# Side-chain chemistry of an antibody Fv against 30S ribosomal protein S3

This site on 30S ribosomal protein S3 poses a problem of mixed chemistry. Its helices and adjoining loops set acidic and basic side chains among aromatic rings, so a binder has to cover nonpolar surface while finding partners for the polar groups it shields from water.

Target sequence: MDYFIVFVTTVTGLYFHWWLYVRIKRWMDRDLALSLAGQDQARRDYMLERLDEARRQGVKRRDLPRWLERTAADYPAS

Starting antibody Fv: VH: QVQLVQSGAEVKKPGASVKVSCKAFGYTFTKSYIHWVRQAPGQGLEWVGWIQIKHGSARYAQKFQGRVTMTRDTSISTAYMELSRLRSDDTAVYYCARAAANSPTYLDSWGQGTMVTVSS VL: DIQMTQSPSSVSASVGDRVTIACQASQYITNFLNWYQQRPGKAPQLLIYAASRLQSGVPSRFSGSGSGTDFTLTINSLQPEDFATYYCQQTLSTPYTFGGGTKLEIK

Here is the predicted structure of the unmutated complex.
């Protein structure tokens, strides 16, 4: 009985920490994209849409800042 | 499902303007980008520009900057490309192509093309 | 601007052959490359995106590979309907330039 409770608690804790890690990572990537876009709403939407595209294409997070900078230069603020 | 229907062929004289329309069906038009790509007879594809439909913001290849205007009317799900000061080397088939908002550069649906002929 | 160079400009092959088409970018584009098929008299159609991912509805005989500057499209077991011109397109930065095209002719 006690081993079952320890197992369930451990798995739940590991899942929560994994979930939190994923959420923080997504926040950081989004914040970077928006910081490069500035205040122009059209540019902000574009940067988030390109971020989604990069995620699906498998761009490594370590390469993401350089890629986002190039993407931002591609759509200058009006 | 997704379908883009373009306006009919145009014959123009040098110096005139042409406006090509592209009506979208089968998806949420405002959640997309429309790219315009042209193809001269017997030649390859050339990217002209694109329009972000939600905001109406457009970007153009430098070659066309100052001569092309891309617009849209969201009430009738239609995008437009207008090319002014036409020259004989602007003779081409002009395609519109859709990219979904979450994939701004994946041209997954294309219109049938509009032949624009500029004859002197 | 990023230039895309395709080779060969044309290729003749028989049904059932394996065909490989190359595309080279003038700059590092990671995997931001699409492949299109254009049948005579028709609009282009997306085959492959992100260098290697098949668009929905595309037969598995098509495959893409490469990263950085050198990319290939491979057609295994060529079929009569594969007679077309193939274009690569870089999607890293505007203008989103196309390659010059490769015309596939069936013997």
């Amino acid at each position: 009985m006690d081993y079952f409770i320890v197992f369930v608690t451990t798995v739940t804790g590991l899942y929560f920490h994994w979930w939190l890690y994923v959420r923080i990572k997504r926040w950081m990537d989004r914040d970077l994209a928006l910081s490069l876009a500035g205040q122009d709403q059209a540019r902000r939407d574009y940067m988030l849409e390109r971020l989604d595209e990069a995620r699906r294409q498998g761009v490594k997070r370590r390469d993401l800042p350089r890629w986002l900078e190039r993407t931002a230069a591609d759509y200058p603020a009006s | 499902q997704v379908q883009l229907v373009q306006s009919g062929a145009e014959v123009k004289k040098p110096g005139a303007s042409v406006k090509v329309s592209c009506k979208a069906f089968g998806y949420t038009f405002t959640k997309s980008y429309i790219h315009w790509v042209r193809q001269a007879p017997g030649q390859g594809l050339e990217w002209v520009g694109w329009i972000q439909i939600k905001h109406g913001s457009a970007r153009y290849a430098q070659k066309f900057q100052g001569r092309v205007t891309m617009t849209r009317d969201t009430s009738i799900s239609t995008a437009y490309m207008e090319l002014s000061r036409l020259r004989s080397d602007d003779t081409a088939v002009y395609y519109c192509a859709r990219a979904a908002a979450n994939s701004p550069t994946y041209l997954d649906s294309w219109g049938q093309g509009t032949m624009v002929t500029v004859s002197s | 601007d990023i230039q895309m160079t395709q080779s060969p400009s044309s290729v003749s092959a028989s049904v059932g052959d394996r065909v490989t088409i190359a595309c080279q970018a003038s700059q590092y584009i990671t995997n931001f490359l699409n492949w299109y098929q254009q049948r005579p008299g028709k609009a282009p159609q997306l085959l492959i995106y992100a260098a290697s991912r098949l668009q929905s509805g595309v037969p598995s005989r098509f495959s893409g590979s490469g990263s950085g500057t050198d990319f290939t499209l491979t057609i295994n077991s060529l079929q009569p309907e594969d007679f077309a011109t193939y274009y690569c397109q870089q999607t890293l930065s505007t203008p989103y330039t196309f390659g010059g095209g490769t015309k596939l002719e069936i013997k």

All structures and changes in binding described here are a computational model's predictions, not experimental observations. The prefixes H: and L: mark the binder's heavy and light chains, and target residues have no prefix. Numbering is sequential along each chain. Each variant is made from and compared with the template, the best design so far.

## 1. H:Y106I

H:Y106, in CDR-H3, rests against target E53 and hydrogen-bonds to Q57. Isoleucine is predicted to be tolerated, with no real gain, so the template stays. The new side chain only grazes those residues, which suggests that the tyrosine's contacts contribute little.

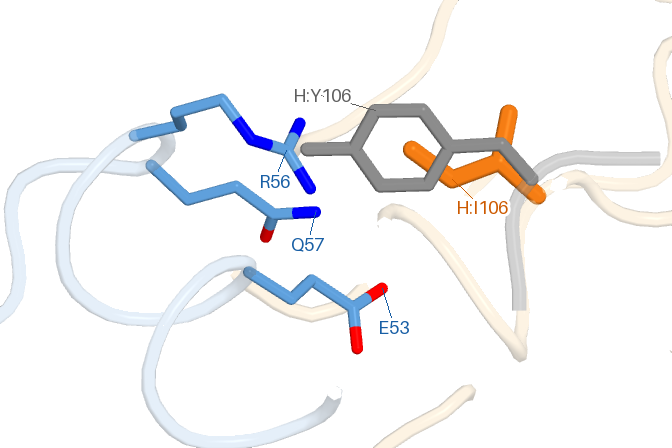
H:Y106I is shown with the old side chain in gray, the new one in orange, and target E53, R56 and Q57 in blue. These views use one predicted model apiece and draw its polar contacts as dashes; the text goes by what most predictions agree on, which may be fewer bonds.

## 2. H:R59E

In CDR-H2, H:R59 lies against target Y75 and donates a hydrogen bond to the P76 backbone. Glutamate is predicted to be severely damaging and is not kept. The model cannot place this variant reliably. A plausible cause is that a carboxylate cannot donate that bond and brings negative charge near D74.

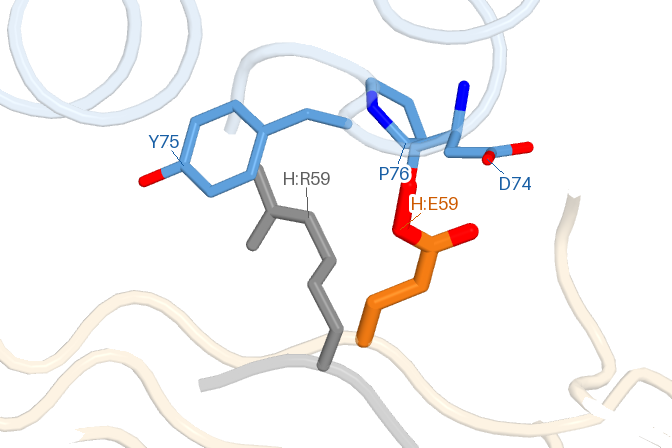
H:R59E is shown beside target D74, Y75 and P76.

## 3. H:Q52L

H:Q52, in CDR-H2, touches target A42 and hydrogen-bonds to its backbone and to Y75. The leucine variant is predicted to bind about as well as the template, which is unchanged. Leucine keeps the A42 packing without the hydrogen bonds, and H:W50 gains contact with Y75. Nonpolar contact apparently can stand in for the polar bonds here.

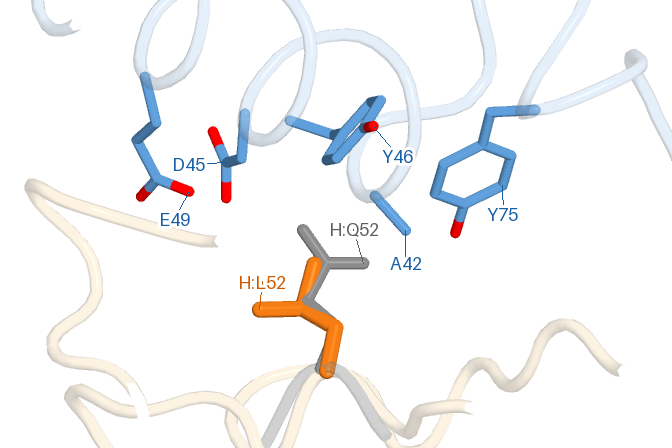
H:Q52L appears among target A42, D45, Y46, E49 and Y75.

## 4. H:Y33F

The CDR-H1 residue H:Y33 sits against target Y46 and E49 and hydrogen-bonds to E49. With phenylalanine the Fv is a poorer predicted binder, so tyrosine stays. No dependable pose emerges, but since only the hydroxyl is removed, its bond to E49 probably matters.

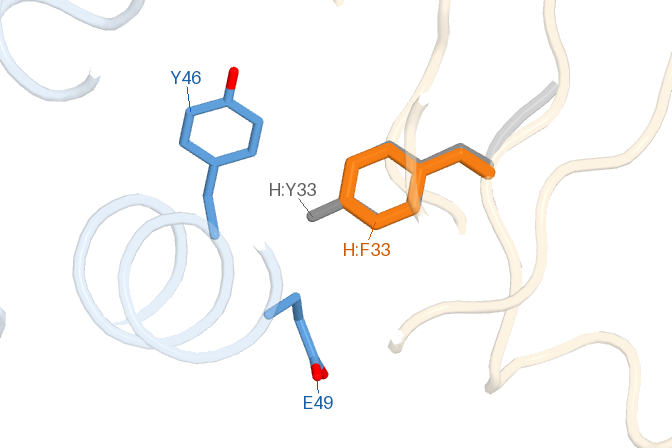
H:Y33F is drawn with target Y46 and E49.

## 5. H:Q52I

Isoleucine now replaces H:Q52, the glutamine that contacts target A42 and Y75. This variant is less likely to bind, by the model, and is set aside. Its placement is uncertain. Because leucine is tolerated without the same hydrogen bonds, the likelier fault is shape: isoleucine branches next to the backbone and may crowd the loop.

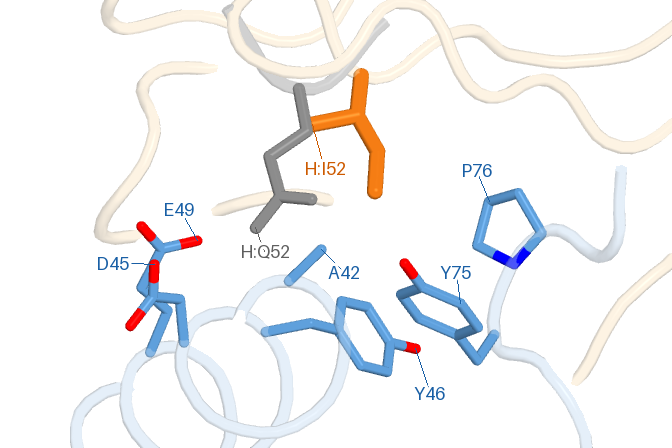
H:Q52I is shown with target A42, D45, Y46, E49, Y75 and P76.

## 6. L:S93Q

L:S93, in CDR-L3, makes only glancing contact with target R70 and D74. Glutamine is level with the template by the score and is not adopted. It brushes D74 alone, and the bond from L:Q27 to R70 disappears. The longer side chain seems to find no useful partner.

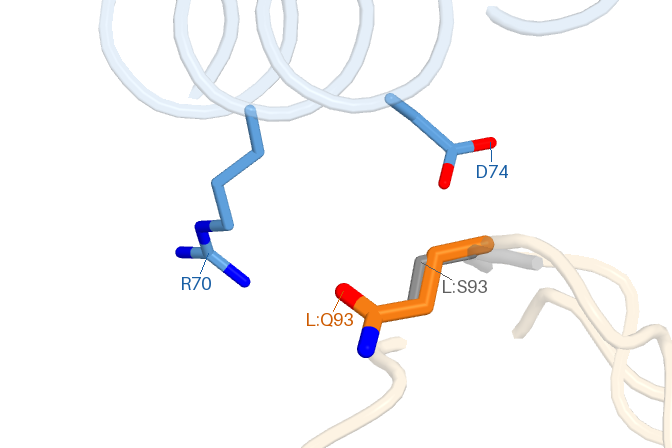
L:S93Q appears next to target R70 and D74.

## 7. H:W50L

The indole of H:W50, in CDR-H2, leans on target Y46. Leucine is predicted to be advantageous, and this variant becomes the template. H:L50 has no persistent target contact, but elsewhere H:N102 now packs against R56, H:T105 packs against R50, and L:N31 gains a hydrogen bond to Q57. Removing the bulky ring may let the other loops settle more closely.

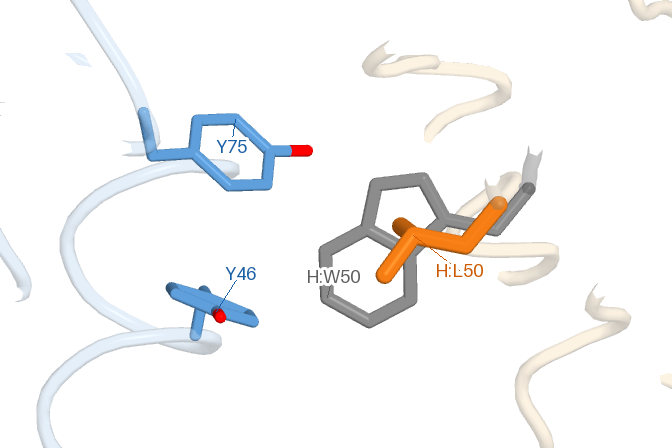
H:W50L is drawn beside target Y46 and Y75.

## 8. H:Y106I

On the template carrying H:W50L, isoleucine again replaces H:Y106, which touches target E53 and bonds to Q57. Predicted binding is essentially unchanged, and so is the template. Isoleucine hardly reaches either residue, while H:T105 picks up packing against E53 and some contacts elsewhere lapse. The tyrosine appears dispensable in both backgrounds.

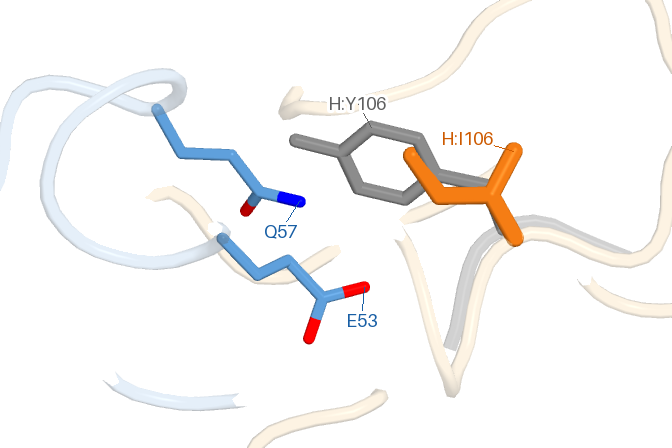
H:Y106I is shown with target E53 and Q57.

## 9. H:S103K

H:S103, in CDR-H3, forms a hydrogen bond with target R56. The lysine variant is predicted to bind worse and is dropped. Lysine lies along R56 without bonding to it, and H:N102 loses its packing there. Exchanging a small hydrogen-bond acceptor for a positive charge beside arginine is the probable cost.

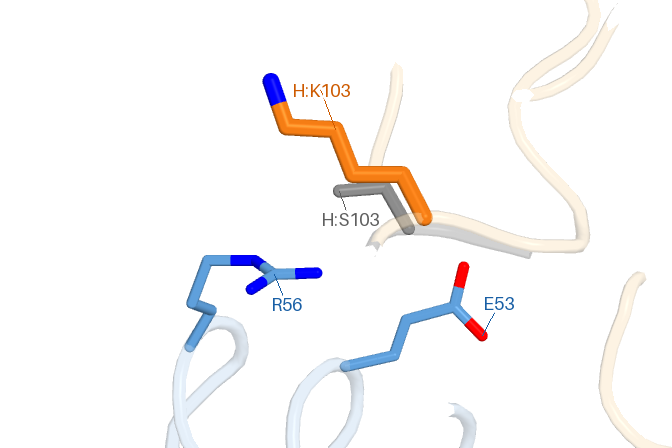
H:S103K appears with target E53 and R56.

## 10. H:S57A

In CDR-H2, H:S57 hydrogen-bonds to target Y75. Alanine is inferior by the score, so serine remains. The methyl group only skims A42 and Y75, and the bonds from L:N31 to Q57 and L:S93 to R70 also go. The missing hydroxyl is the simplest explanation.

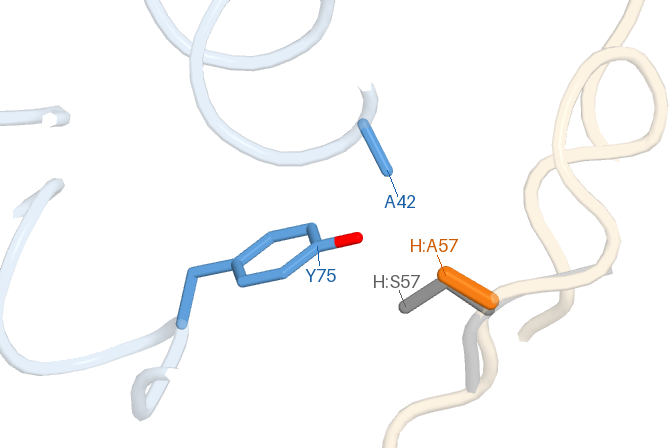
H:S57A is drawn near target A42 and Y75.

## 11. L:T94N

L:T94, in CDR-L3, bonds to target D74 through its own backbone. Asparagine is predicted to be tolerated but does not displace the template. It keeps only faint contact with D74, and L:S93 lets go of R70. These contacts seem to carry little weight.

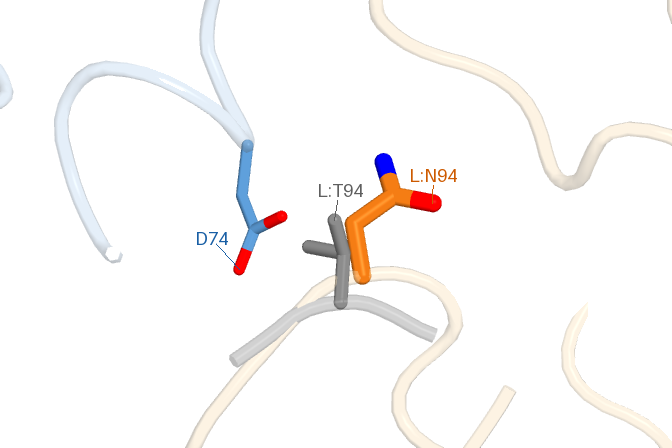
L:T94N is shown beside target D74.

## 12. H:Y33G

Glycine removes the whole H:Y33 side chain, which packs against target Y46 and E49 and bonds to the latter. The variant is a far poorer predicted binder and is discarded. The model finds no trustworthy pose. The penalty exceeds that for phenylalanine, though on a different template, suggesting that the ring contributes as well as the hydroxyl.

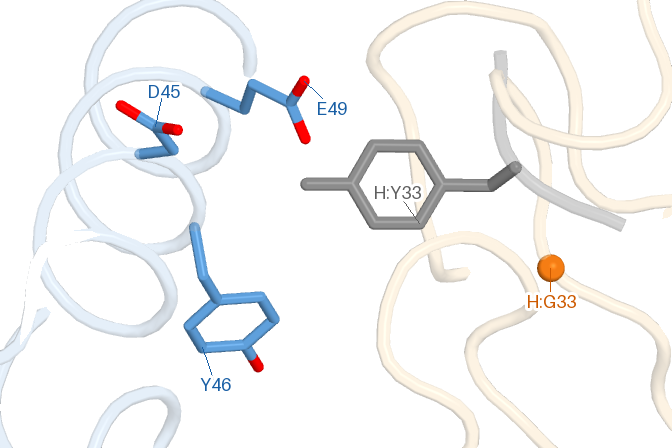
H:Y33G appears with target D45, Y46 and E49.

## 13. H:S57G

Glycine takes the place of H:S57, the hydrogen-bond partner of target Y75. The substitution is predicted to be damaging and is not carried forward. Glycine sits loosely by P76 and S78, H:A58 bonds to S78, and H:L50 meets P76, while H:Q52 loses A42 and Y75. As with alanine, the lost hydroxyl probably matters, and added flexibility may let the loop shift.

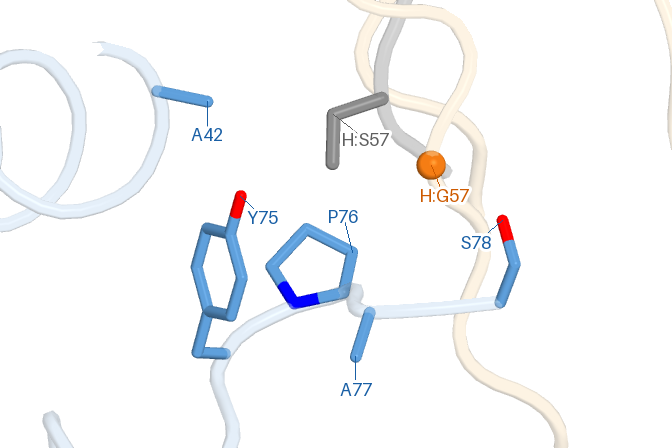
H:S57G is drawn with target A42, Y75, P76, A77 and S78.

## 14. L:N31Q

L:N31, in CDR-L1, hydrogen-bonds to both the backbone and the side chain of target Q57. With glutamine the Fv is predicted to bind worse, and the template stands. The new residue scarcely meets Q57, and H:T105 loses its hold on R50. The amide chemistry is the same, so the extra methylene likely puts it out of register.

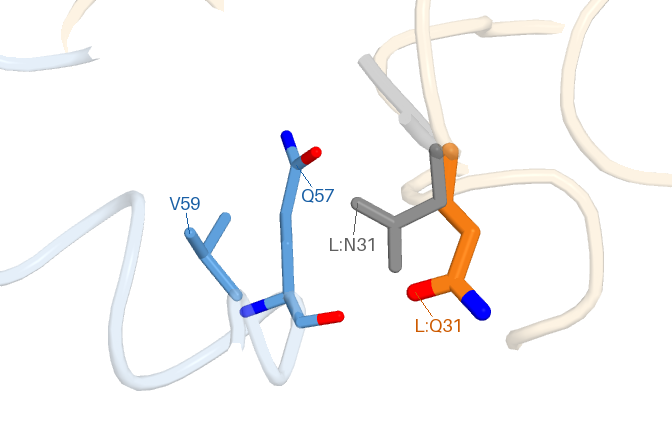
L:N31Q is shown next to target Q57 and V59.

## 15. H:R59Y

Tyrosine replaces H:R59, which in this template covers target Y75 and P76 and bonds to the P76 backbone. By the model, the variant is far less likely to bind, so arginine stays. Its contacts cannot be assigned with confidence. Since neutral tyrosine fares badly as glutamate does, arginine's reach and guanidinium group probably matter beyond simply avoiding negative charge.

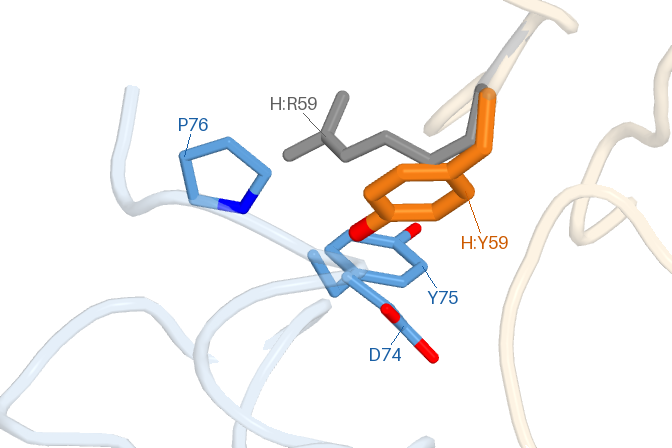
H:R59Y, laid onto the earlier design's pose, is shown with target D74, Y75 and P76.

## 16. L:A50Y

The methyl group of L:A50, in CDR-L2, sits against target Q57. Tyrosine is predicted to be strongly damaging and is rejected. There is no reliable pose to inspect, but a large ring may simply not fit where alanine meets the target.

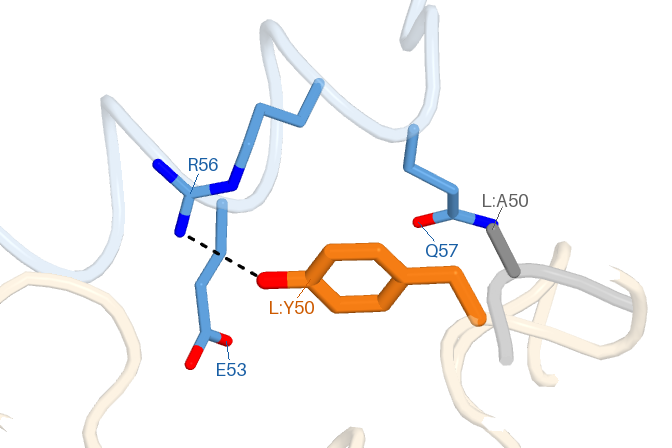
L:A50Y appears beside target E53, R56 and Q57.

## 17. L:Y96I

L:Y96, in CDR-L3, makes a hydrogen bond to target Y46. The isoleucine variant is superior by the score and becomes the template, retaining H:W50L. Isoleucine has no lasting target contact, but H:P104 now reaches Y46 and L:T94 bonds to the D74 backbone. Other contacts fade, including H:P104 with E53, so the contacts alone do not explain the gain. As with H:W50L, less bulk near Y46 may help.

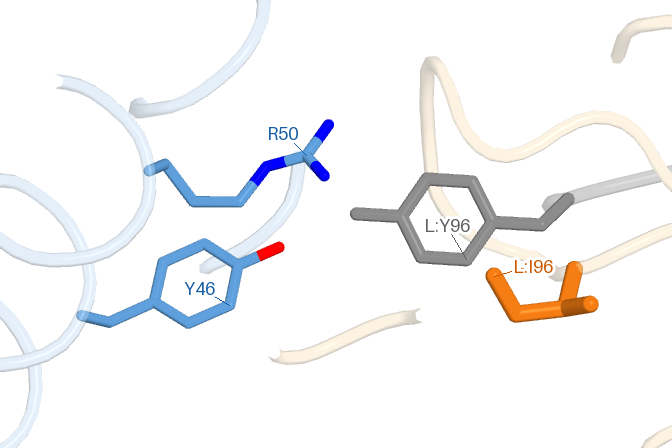
L:Y96I is drawn with target Y46 and R50.

## 18. L:L92F

L:L92, in CDR-L3, nestles against target W67 and R70, and its backbone bonds to R50. Phenylalanine gives a better predicted binder and is carried forward. It keeps those contacts and adds a backbone hydrogen bond to W67. H:Q52 regains Y75 and H:P104 regains E53, although H:Y33 loses its packing against E49. A flat ring plausibly suits the indole and guanidinium surfaces better than leucine does.

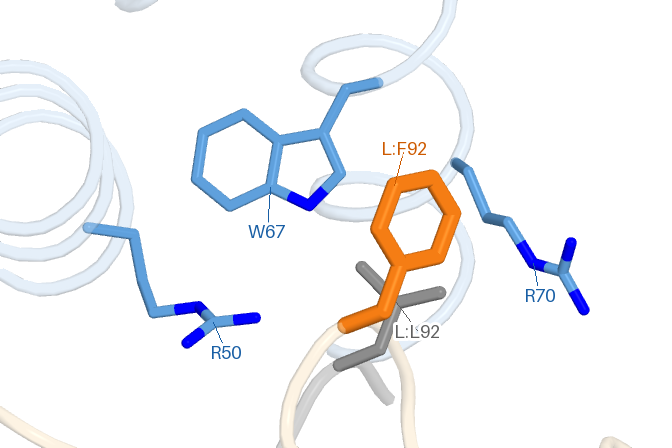
L:L92F is shown among target R50, W67 and R70.

## The resulting design and what the target asks for

The best design overall combines H:W50L, L:Y96I and L:L92F. It is predicted to bind far better than the start, and its modelled interface is moderately confident.

Final sequence: VH: QVQLVQSGAEVKKPGASVKVSCKAFGYTFTKSYIHWVRQAPGQGLEWVGLIQIKHGSARYAQKFQGRVTMTRDTSISTAYMELSRLRSDDTAVYYCARAAANSPTYLDSWGQGTMVTVSS VL: DIQMTQSPSSVSASVGDRVTIACQASQYITNFLNWYQQRPGKAPQLLIYAASRLQSGVPSRFSGSGSGTDFTLTINSLQPEDFATYYCQQTFSTPITFGGGTKLEIK

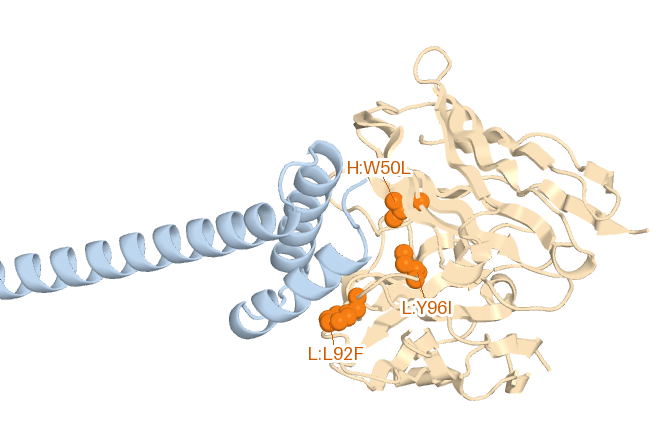
The whole final complex shows the target in pale blue and the binder in pale orange, with the side chains that differ from the start as orange spheres.

The predictions favor well-placed polar groups on the heavy chain. The strongest preferences are for tyrosine at H:33, with its ring on Y46 and its hydroxyl at E49, and arginine at H:59, against Y75 and P76. Small hydroxyl side chains are favored at H:57, facing Y75, and H:103, facing R56. H:K54 and H:H55 at D45, and H:P104 and H:T105 at R50 and E53, also form part of the modelled interface, but no variant tests them.

On the light chain, the predictions favor a close fit around Q57, with a short amide at L:31 and a small side chain at L:50. An aromatic ring is preferred at L:92, against W67 and R70. Near Y46, by contrast, aliphatic residues are preferred to large aromatics at both L:96 and H:50, even at the price of a direct contact. H:106, L:93 and L:94 accept the substitutions tried, and H:52 takes glutamine or leucine.

The model argues against trimming H:Y33 or H:S57, replacing H:R59, placing lysine at H:103, branching next to the backbone at H:52, and enlarging L:N31 or L:A50.